Interviewer: A phenylalanine on a helix stands out among the aliphatic, polar and charged residues of this site. The target is the FAD assembly factor SdhE from Alphaproteobacteria, and the binder is a nanobody.

Target sequence: MAEAETGLDARRKRLIFRAWHRGTRETDLILGRFADAHVAEFSDADMADFERLLDVPDPDIFVWVTGAGPVPKEDVSPVVERLIAFHHQVR

Starting nanobody: QWQLVESGGGLVQAGGSLRLSCTASGFTLSEYTNGWYRQTAGNEREWVAFIYDGGKTSYADSVKGRFTISRDNAKNTVYLQMNSLKPEDTAVYYCATIDFRDGITASWGQGTPVTVSS

Predicted starting complex, target first:
Amino acid sequence: MAEAETGLDARRKRLIFRAWHRGTRETDLILGRFADAHVAEFSDADMADFERLLDVPDPDIFVWVTGAGPVPKEDVSPVVERLIAFHHQVR
Amino acid sequence: QWQLVESGGGLVQAGGSLRLSCTASGFTLSEYTNGWYRQTAGNEREWVAFIYDGGKTSYADSVKGRFTISRDNAKNTVYLQMNSLKPEDTAVYYCATIDFRDGITASWGQGTPVTVSS
């Protein structure tokens, strides 16, 4: 097994798994691709912020990443801003 | 060209019902996630109901049990059946489609106003 070279701990592996298994193709792509790119380098604060993001309903995430509306003040975090930037470059 | 056209809004008394329609042209609705949002003056757009490309549905807590989203693929139309309407449901209702082809974008209709009087 080649997993030892990744160095990812169980918390990070669970976050990546949760991000890919939200239950819709759209949000799996939105969150899963972002998680693959960034979770390995998250600080503890970033991981906590991402865990909260994984509890946000899909339609709110759609509003934020498409730019159709602002992120509510209670949901703003560096991780959410990076999620939006991650997808904004393709638009 | 992608177009979404909402209809079915109007004035209704509390406890009444309305059915909103959103018809797409230029693309096939069932290939994407479709949904309804609503907005009151001075407030941010609020999601109401979604139907995903696989047919799964999701509802905001404030409308569960009262509103039903559905899709008629032959008519390329998504519906919002709104029952047991309350004055707090007063808003402009927008149809949206989430497009994943070249990134992640939303296409919006023009909005259809709904007023629920007490």
């Amino acid at each position: 097994m080649a997993e030892a070279e990744t160095g990812l701990d169980a918390r990070r592996k669970r976050l990546i798994f949760r991000a890919w298994h939200r239950g819709t193709r759209e949000t799996d792509l939105i969150l899963g691709r972002f998680a693959d790119a960034h979770v390995a380098e998250f600080s503890d604060a970033d991981m906590a912020d991402f865990e909260r993001l994984l509890d946000v309903p899909d339609p709110d995430i759609f509003v934020w990443v498409t730019g159709a509306g602002p992120v509510p003040k209670e949901d703003v975090s560096p991780v959410v801003e990076r999620l939006i930037a991650f997808h904004h470059q393709v638009r | 060209q992608w177009q979404l056209v909402e209809s079915g809004g109007g004035l209704v008394q509390a406890g009444g019902s309305l059915r909103l329609s959103c018809t797409a042209s230029g693309f096939t609705l069932s290939e994407y996630t479709n949904g309804w949002y609503r907005q009151t003056a001075g407030n941010e757009r609020e999601w109401v109901a979604f139907i995903y490309d696989g047919g799964k549905t999701s509802y905001a807590d404030s409308v569960k049990g009262r509103f039903t989203i559905s899709r008629d693929n032959a008519k390329n139309t998504v519906y919002l059946q709104m029952n047991s309407l309350k004055p707090e449901d007063t808003a402009v209702y927008y149809c949206a489609t989430i497009d994943f082809r070249d990134g992640i974008t939303a296409s919006w209709g023009q909005g259809t106003p709904v007023t629920v009087s007490s």

What should I know before reading the mutations?

Designer: Every structure and outcome here is computed, with nothing measured at the bench. Numbering runs sequentially along each chain, not by an antibody scheme. Each trial is compared with the parent sequence, meaning the best design so far.

Interviewer: If we swap in D99Y, does the binder hold onto the target any differently?

Designer: Yes, it is predicted to hold on far better. The starting nanobody has no reliable placement on the target, while the mutant has one, with Y99 in its CDR3 loop just grazing target E26. Removing a negative charge near that glutamate may help, though so light a contact hardly explains the gain. D99Y enters the parent sequence.

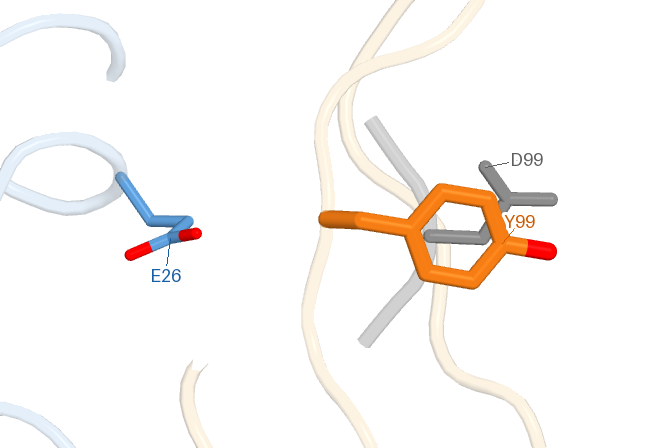
D99Y near target E26, with the old side chain in gray, the new one in orange and the target's residues in blue. Only one of the repeated predictions is pictured each time, with dashes for its possible hydrogen bonds; some don't hold up in repeat predictions, and the text doesn't count them.

Interviewer: Is Y52F, in CDR2, an upgrade?

Designer: No, a predicted downgrade. The tyrosine rests against target T24, whereas the phenylalanine, lacking the hydroxyl, meets target P59 and F62 in a shifted pose. Binder W47 gains target V63, but binder Y37 loses its contacts with V63 and P59, including a hydrogen bond to the P59 backbone. Those losses may outweigh the gains, and the parent sequence stays.

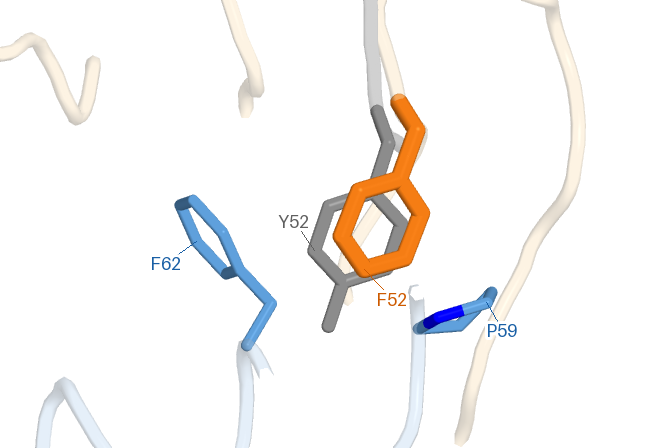
Y52F beside target P59 and F62, with the old binder laid onto the new pose.

Interviewer: Does binding survive T33L, F100Y and D102E intact?

Designer: No, predicted binding weakens. In CDR1, leucine keeps threonine's contact with target F62 but cannot make its hydrogen bond to E26. In CDR3, Y100 adds target R33 and H87 to the existing L29 and I30 contacts, while position 102 trades a backbone hydrogen bond to target Q89 for a brush with R91. Binder W47 and I98 also lose target P57 and E26, respectively. No single mutation can be blamed, and none is kept.

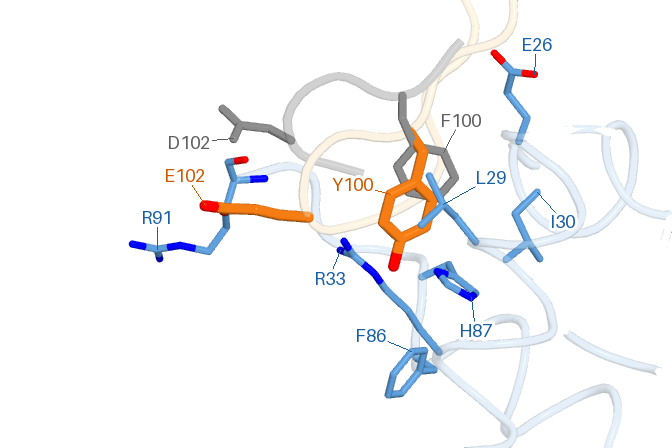
F100Y and D102E among target E26, L29, I30, R33, H87 and R91.

Interviewer: With Y52F, S58T and F100V together, does the binder hold on any differently?

Designer: Yes, its modelled hold improves. The pose shifts, position 52 again moves from target T24 to P59 and F62, and T58 reaches P59 where serine had no stable partner. V100 keeps target L29 and I30, adds E26, and makes a backbone hydrogen bond to R25. Binder W47 gains target V63 and A68, and binder F50 gains V63. In exchange, binder Y37 lets go of P59 and binder T33 loses its hydrogen bond to E26.

Since Y52F alone fares worse, its effect seems to depend on its companions, whose contributions are not separated here. All three join the parent sequence.

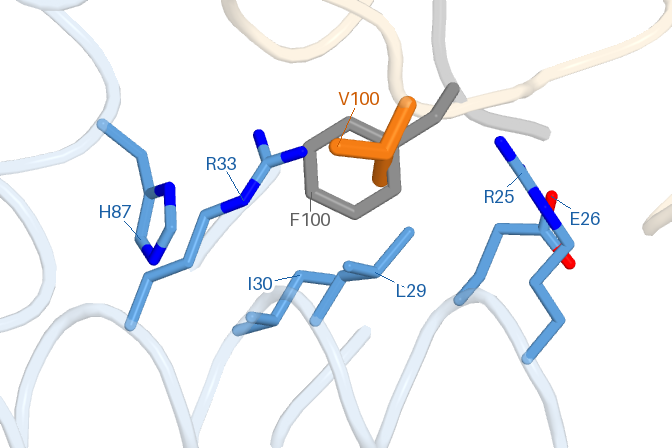
F100V among target R25, E26, L29, I30, R33 and H87.

Interviewer: Is F52V an upgrade?

Designer: No, a large predicted downgrade. The phenylalanine lies against target P59 and F62, and with valine the binder no longer has a dependable pose. Proline and phenylalanine both make good partners for an aromatic ring, and valine is probably too short to span them. F52 stays.

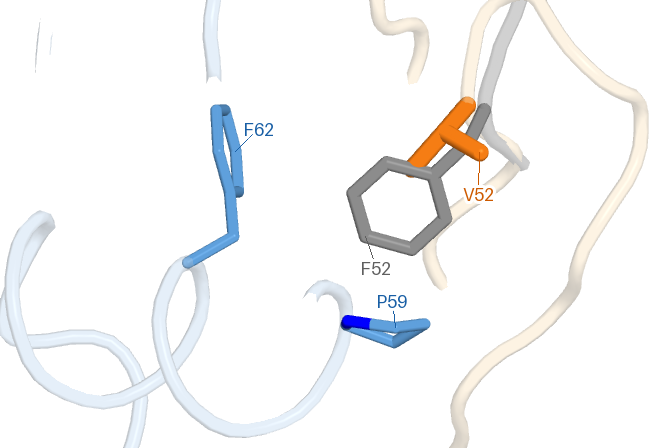
F52V near target P59 and F62, with the variant laid onto the earlier design's pose.

Interviewer: Does binding survive R101L intact?

Designer: Yes, it is predicted to be about the same. Arginine and leucine at this CDR3 position both make a backbone hydrogen bond to target R33, which suggests that the side chain matters little. The parent sequence keeps R101.

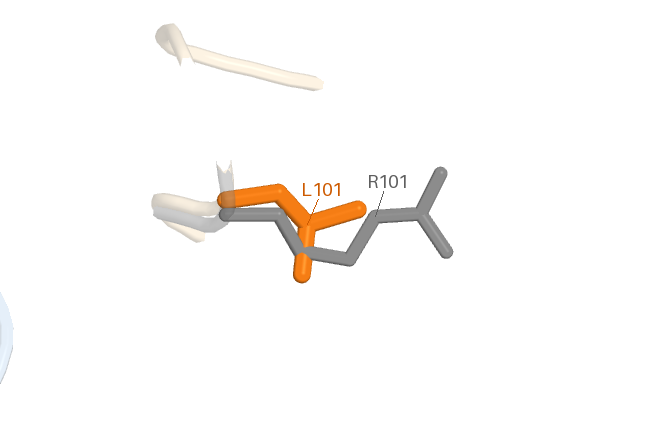
R101L, with no target residue close enough to be drawn.

Interviewer: If we swap in G103P, does the hold change?

Designer: Not really; the computed hold is much as before. This CDR3 glycine skims target V90, while proline sits against H88. Binder T33 regains its hydrogen bond to target E26, but binder R101 loses its bond to R33, and binder I104 leaves target I30 and V65. The changes may roughly cancel, and G103 stays.

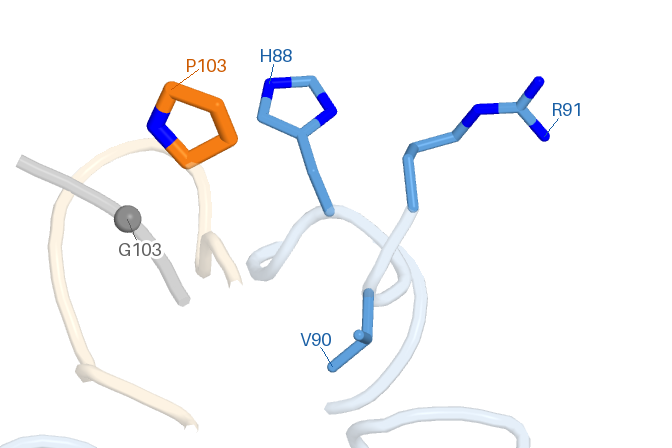
G103P beside target H88, V90 and R91.

Interviewer: Is A106Y an upgrade?

Designer: Yes, a predicted upgrade. Alanine, near the end of CDR3, has no lasting contact with the target, and the larger tyrosine only just reaches target T66. That contact is too faint to explain the improvement. A106Y is carried forward.

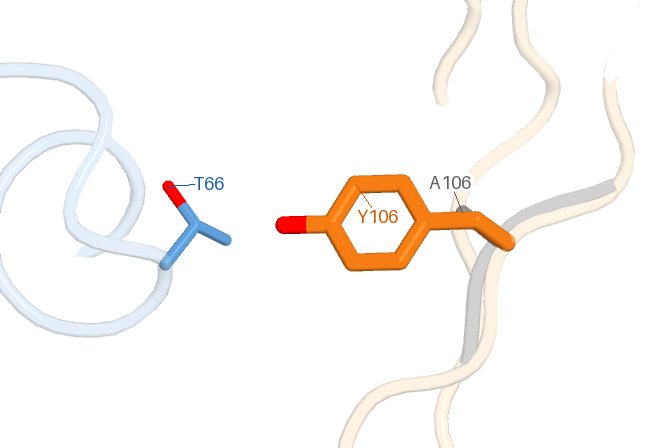
A106Y near target T66.

Interviewer: Does binding come through V100Y, R101Q and I104T intact?

Designer: No, it is predicted to weaken sharply. Y100 keeps target L29 and gains R33 and a hydrogen-bonded contact with H87, but gives up E26, I30 and the backbone bond to R25. Q101 preserves the backbone bond to R33. T104 only grazes target V65, T66 and H87, where isoleucine sits snugly against V65 and T66. Poorer fit at either 100 or 104 could be responsible, and the set is dropped.

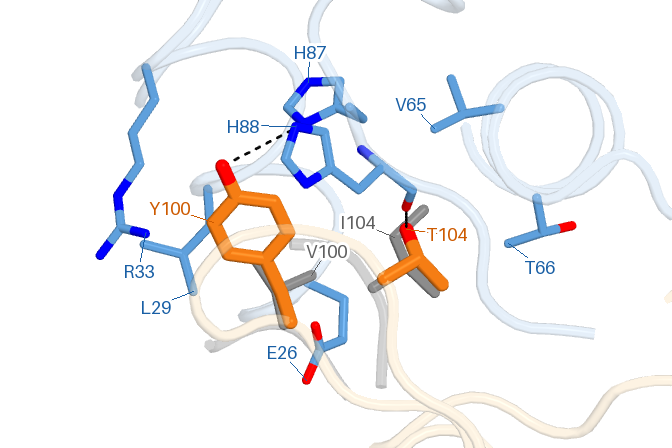
V100Y and I104T among target E26, L29, R33, V65, T66 and H87.

Interviewer: With T33V, T58N and V100F swapped in, does the binder hold on any differently?

Designer: Yes, it is expected to lose some hold. V33 keeps target F62 and adds E26, and position 58 goes from a light touch on target V63 to resting against P59. F100 keeps target L29 and I30 and reaches R33 and H87, but loses E26 and the backbone bond to R25. Binder R101 also loses its bond to R33. The missing hydrogen bonds may matter, though this trial cannot divide the blame. The parent sequence is unchanged.

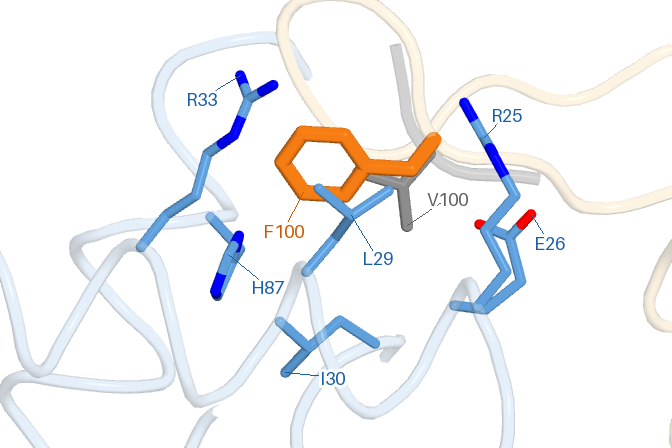
V100F among target R25, E26, L29, I30, R33 and H87.

Interviewer: Is F50D an upgrade?

Designer: No, a steep downgrade in the prediction. F50, in CDR2, covers target F62, V63 and A68, and with aspartate no trustworthy pose emerges. A likely reason is that this nonpolar patch offers nothing to offset the cost of burying a charge. F50 stays.

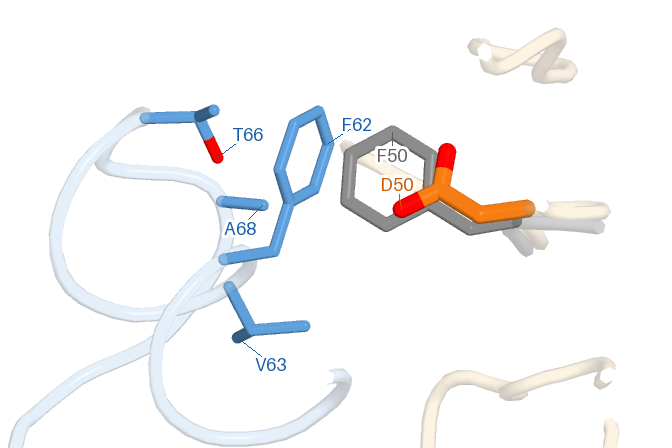
F50D beside target F62, V63, T66 and A68.

Interviewer: Does binding survive V100F on its own?

Designer: No, modelled binding weakens. The ring keeps target E26 and I30 and adds F62 and H87, but loses L29 and the backbone hydrogen bond to R25. Binder K56 also comes away from target P59. With this mutation isolated, the inference is firmer: the compact valine seems to let the loop settle close enough for that bond. V100 stays.

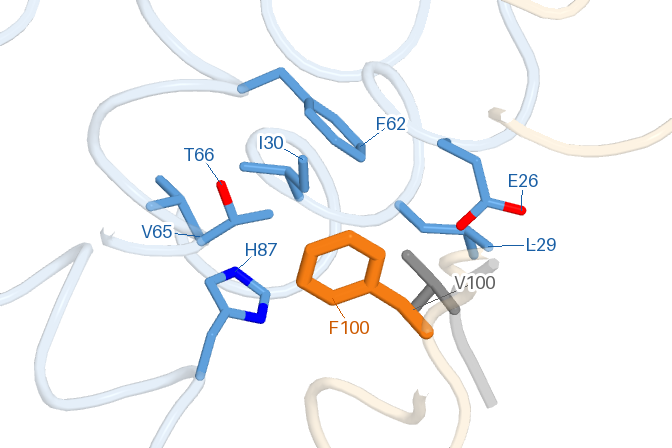
V100F among target E26, L29, I30, F62 and H87.

Interviewer: If we swap in I104Y, does the hold change?

Designer: Yes, the predicted hold is far weaker. Tyrosine retains isoleucine's contacts with target V65 and T66 and adds I30 and H87, so the contacts alone do not explain the drop. The larger, more polar side chain may fit this space poorly. The parent sequence keeps I104.

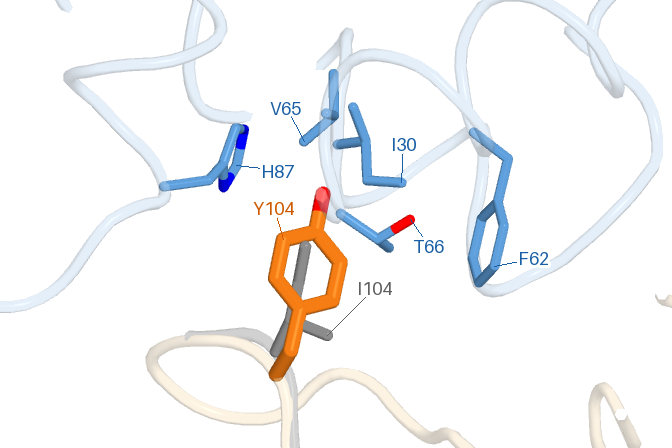
I104Y among target I30, F62, V65, T66 and H87.

Interviewer: Is T58N alone an upgrade?

Designer: No, a computed downgrade. This CDR2 threonine lightly touches target V63, while asparagine forms a hydrogen bond to target D60. The cause is unclear, but a new hydrogen bond need not pay, since both partners give up bonds to water. T58 stays.

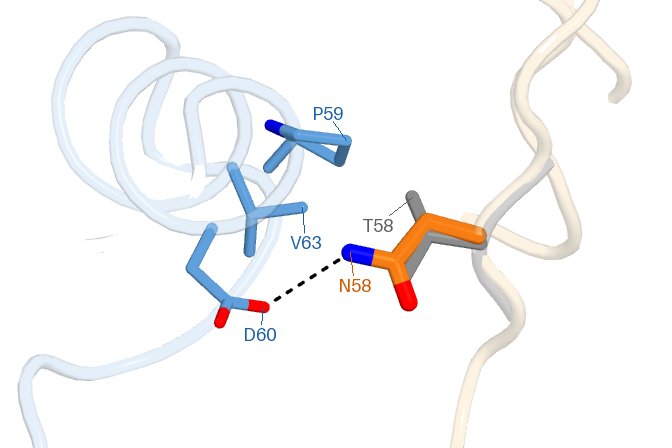
T58N beside target P59, D60 and V63.

Interviewer: Does binding survive F50W intact?

Designer: No, it is predicted to weaken greatly. Tryptophan still covers target F62, V63 and A68 and also reaches T66, but binder V100 loses its backbone bond to target R25. The extra bulk may disturb how CDR3 sits. With aspartate also faring badly, this position appears to need both a nonpolar surface and a particular size. F50 stays.

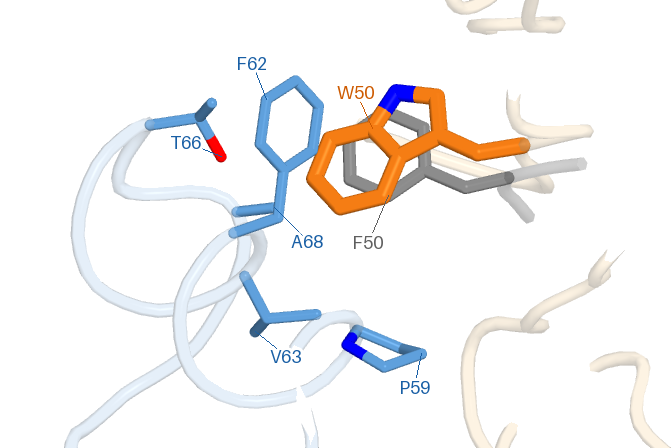
F50W among target P59, F62, V63, T66 and A68.

Interviewer: With G103S, does the binder hold on any differently?

Designer: Not really; the prediction is about the same. In this parent sequence the glycine brushes target H87, and serine just as lightly touches Q89. Like the proline result, that suggests a tolerant position. The mutation is not kept.

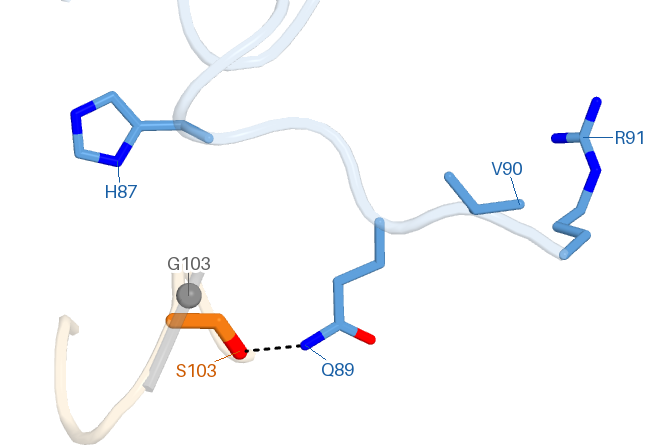
G103S near target H87, Q89, V90 and R91.

Interviewer: Which design comes out best overall?

Designer: The one carrying Y52F, S58T, D99Y, F100V and A106Y. It is predicted to bind far better than the starting nanobody, with moderate confidence in the modelled interface.

Final sequence: QWQLVESGGGLVQAGGSLRLSCTASGFTLSEYTNGWYRQTAGNEREWVAFIFDGGKTTYADSVKGRFTISRDNAKNTVYLQMNSLKPEDTAVYYCATIYVRDGITYSWGQGTPVTVSS

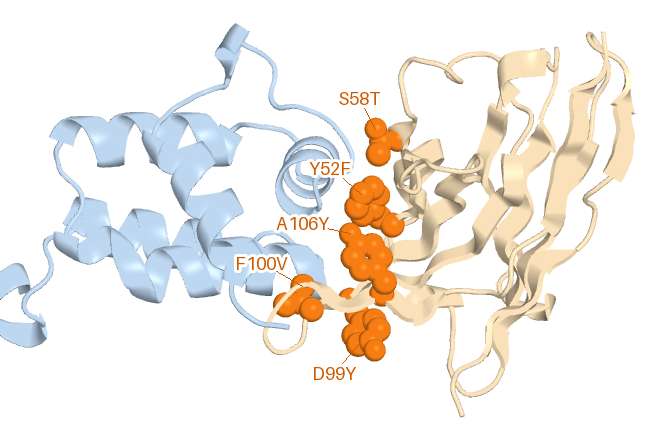
The whole final complex, with the target in pale blue, the binder in pale orange and the side chains that differ from the start as orange spheres.

Interviewer: So what does this target want from a binder?

Designer: The predictions favor close-fitting nonpolar cover around target F62. Binder T33, F50, F52 and I98 surround that ring, while binder F52 and K56 meet target P59, and framework W47 joins F50 over target V63 and A68. Phenylalanine is preferred at 50, and at 52 in the company of T58 and V100.

In CDR3, they favor a compact valine at 100 against target E26, L29 and I30, isoleucine at 104 against target V65 and T66, and backbone hydrogen bonds from 100 and 101 to target R25 and R33. Tyrosines at 99 and 106 help for less obvious reasons, and 101 and 103 tolerate the single mutations tried.

They argue against aspartate at binder positions 50 and 99, valine at 52, asparagine at 58, and extra bulk at 50, 100 or 104, even when the larger side chain touches more of the target.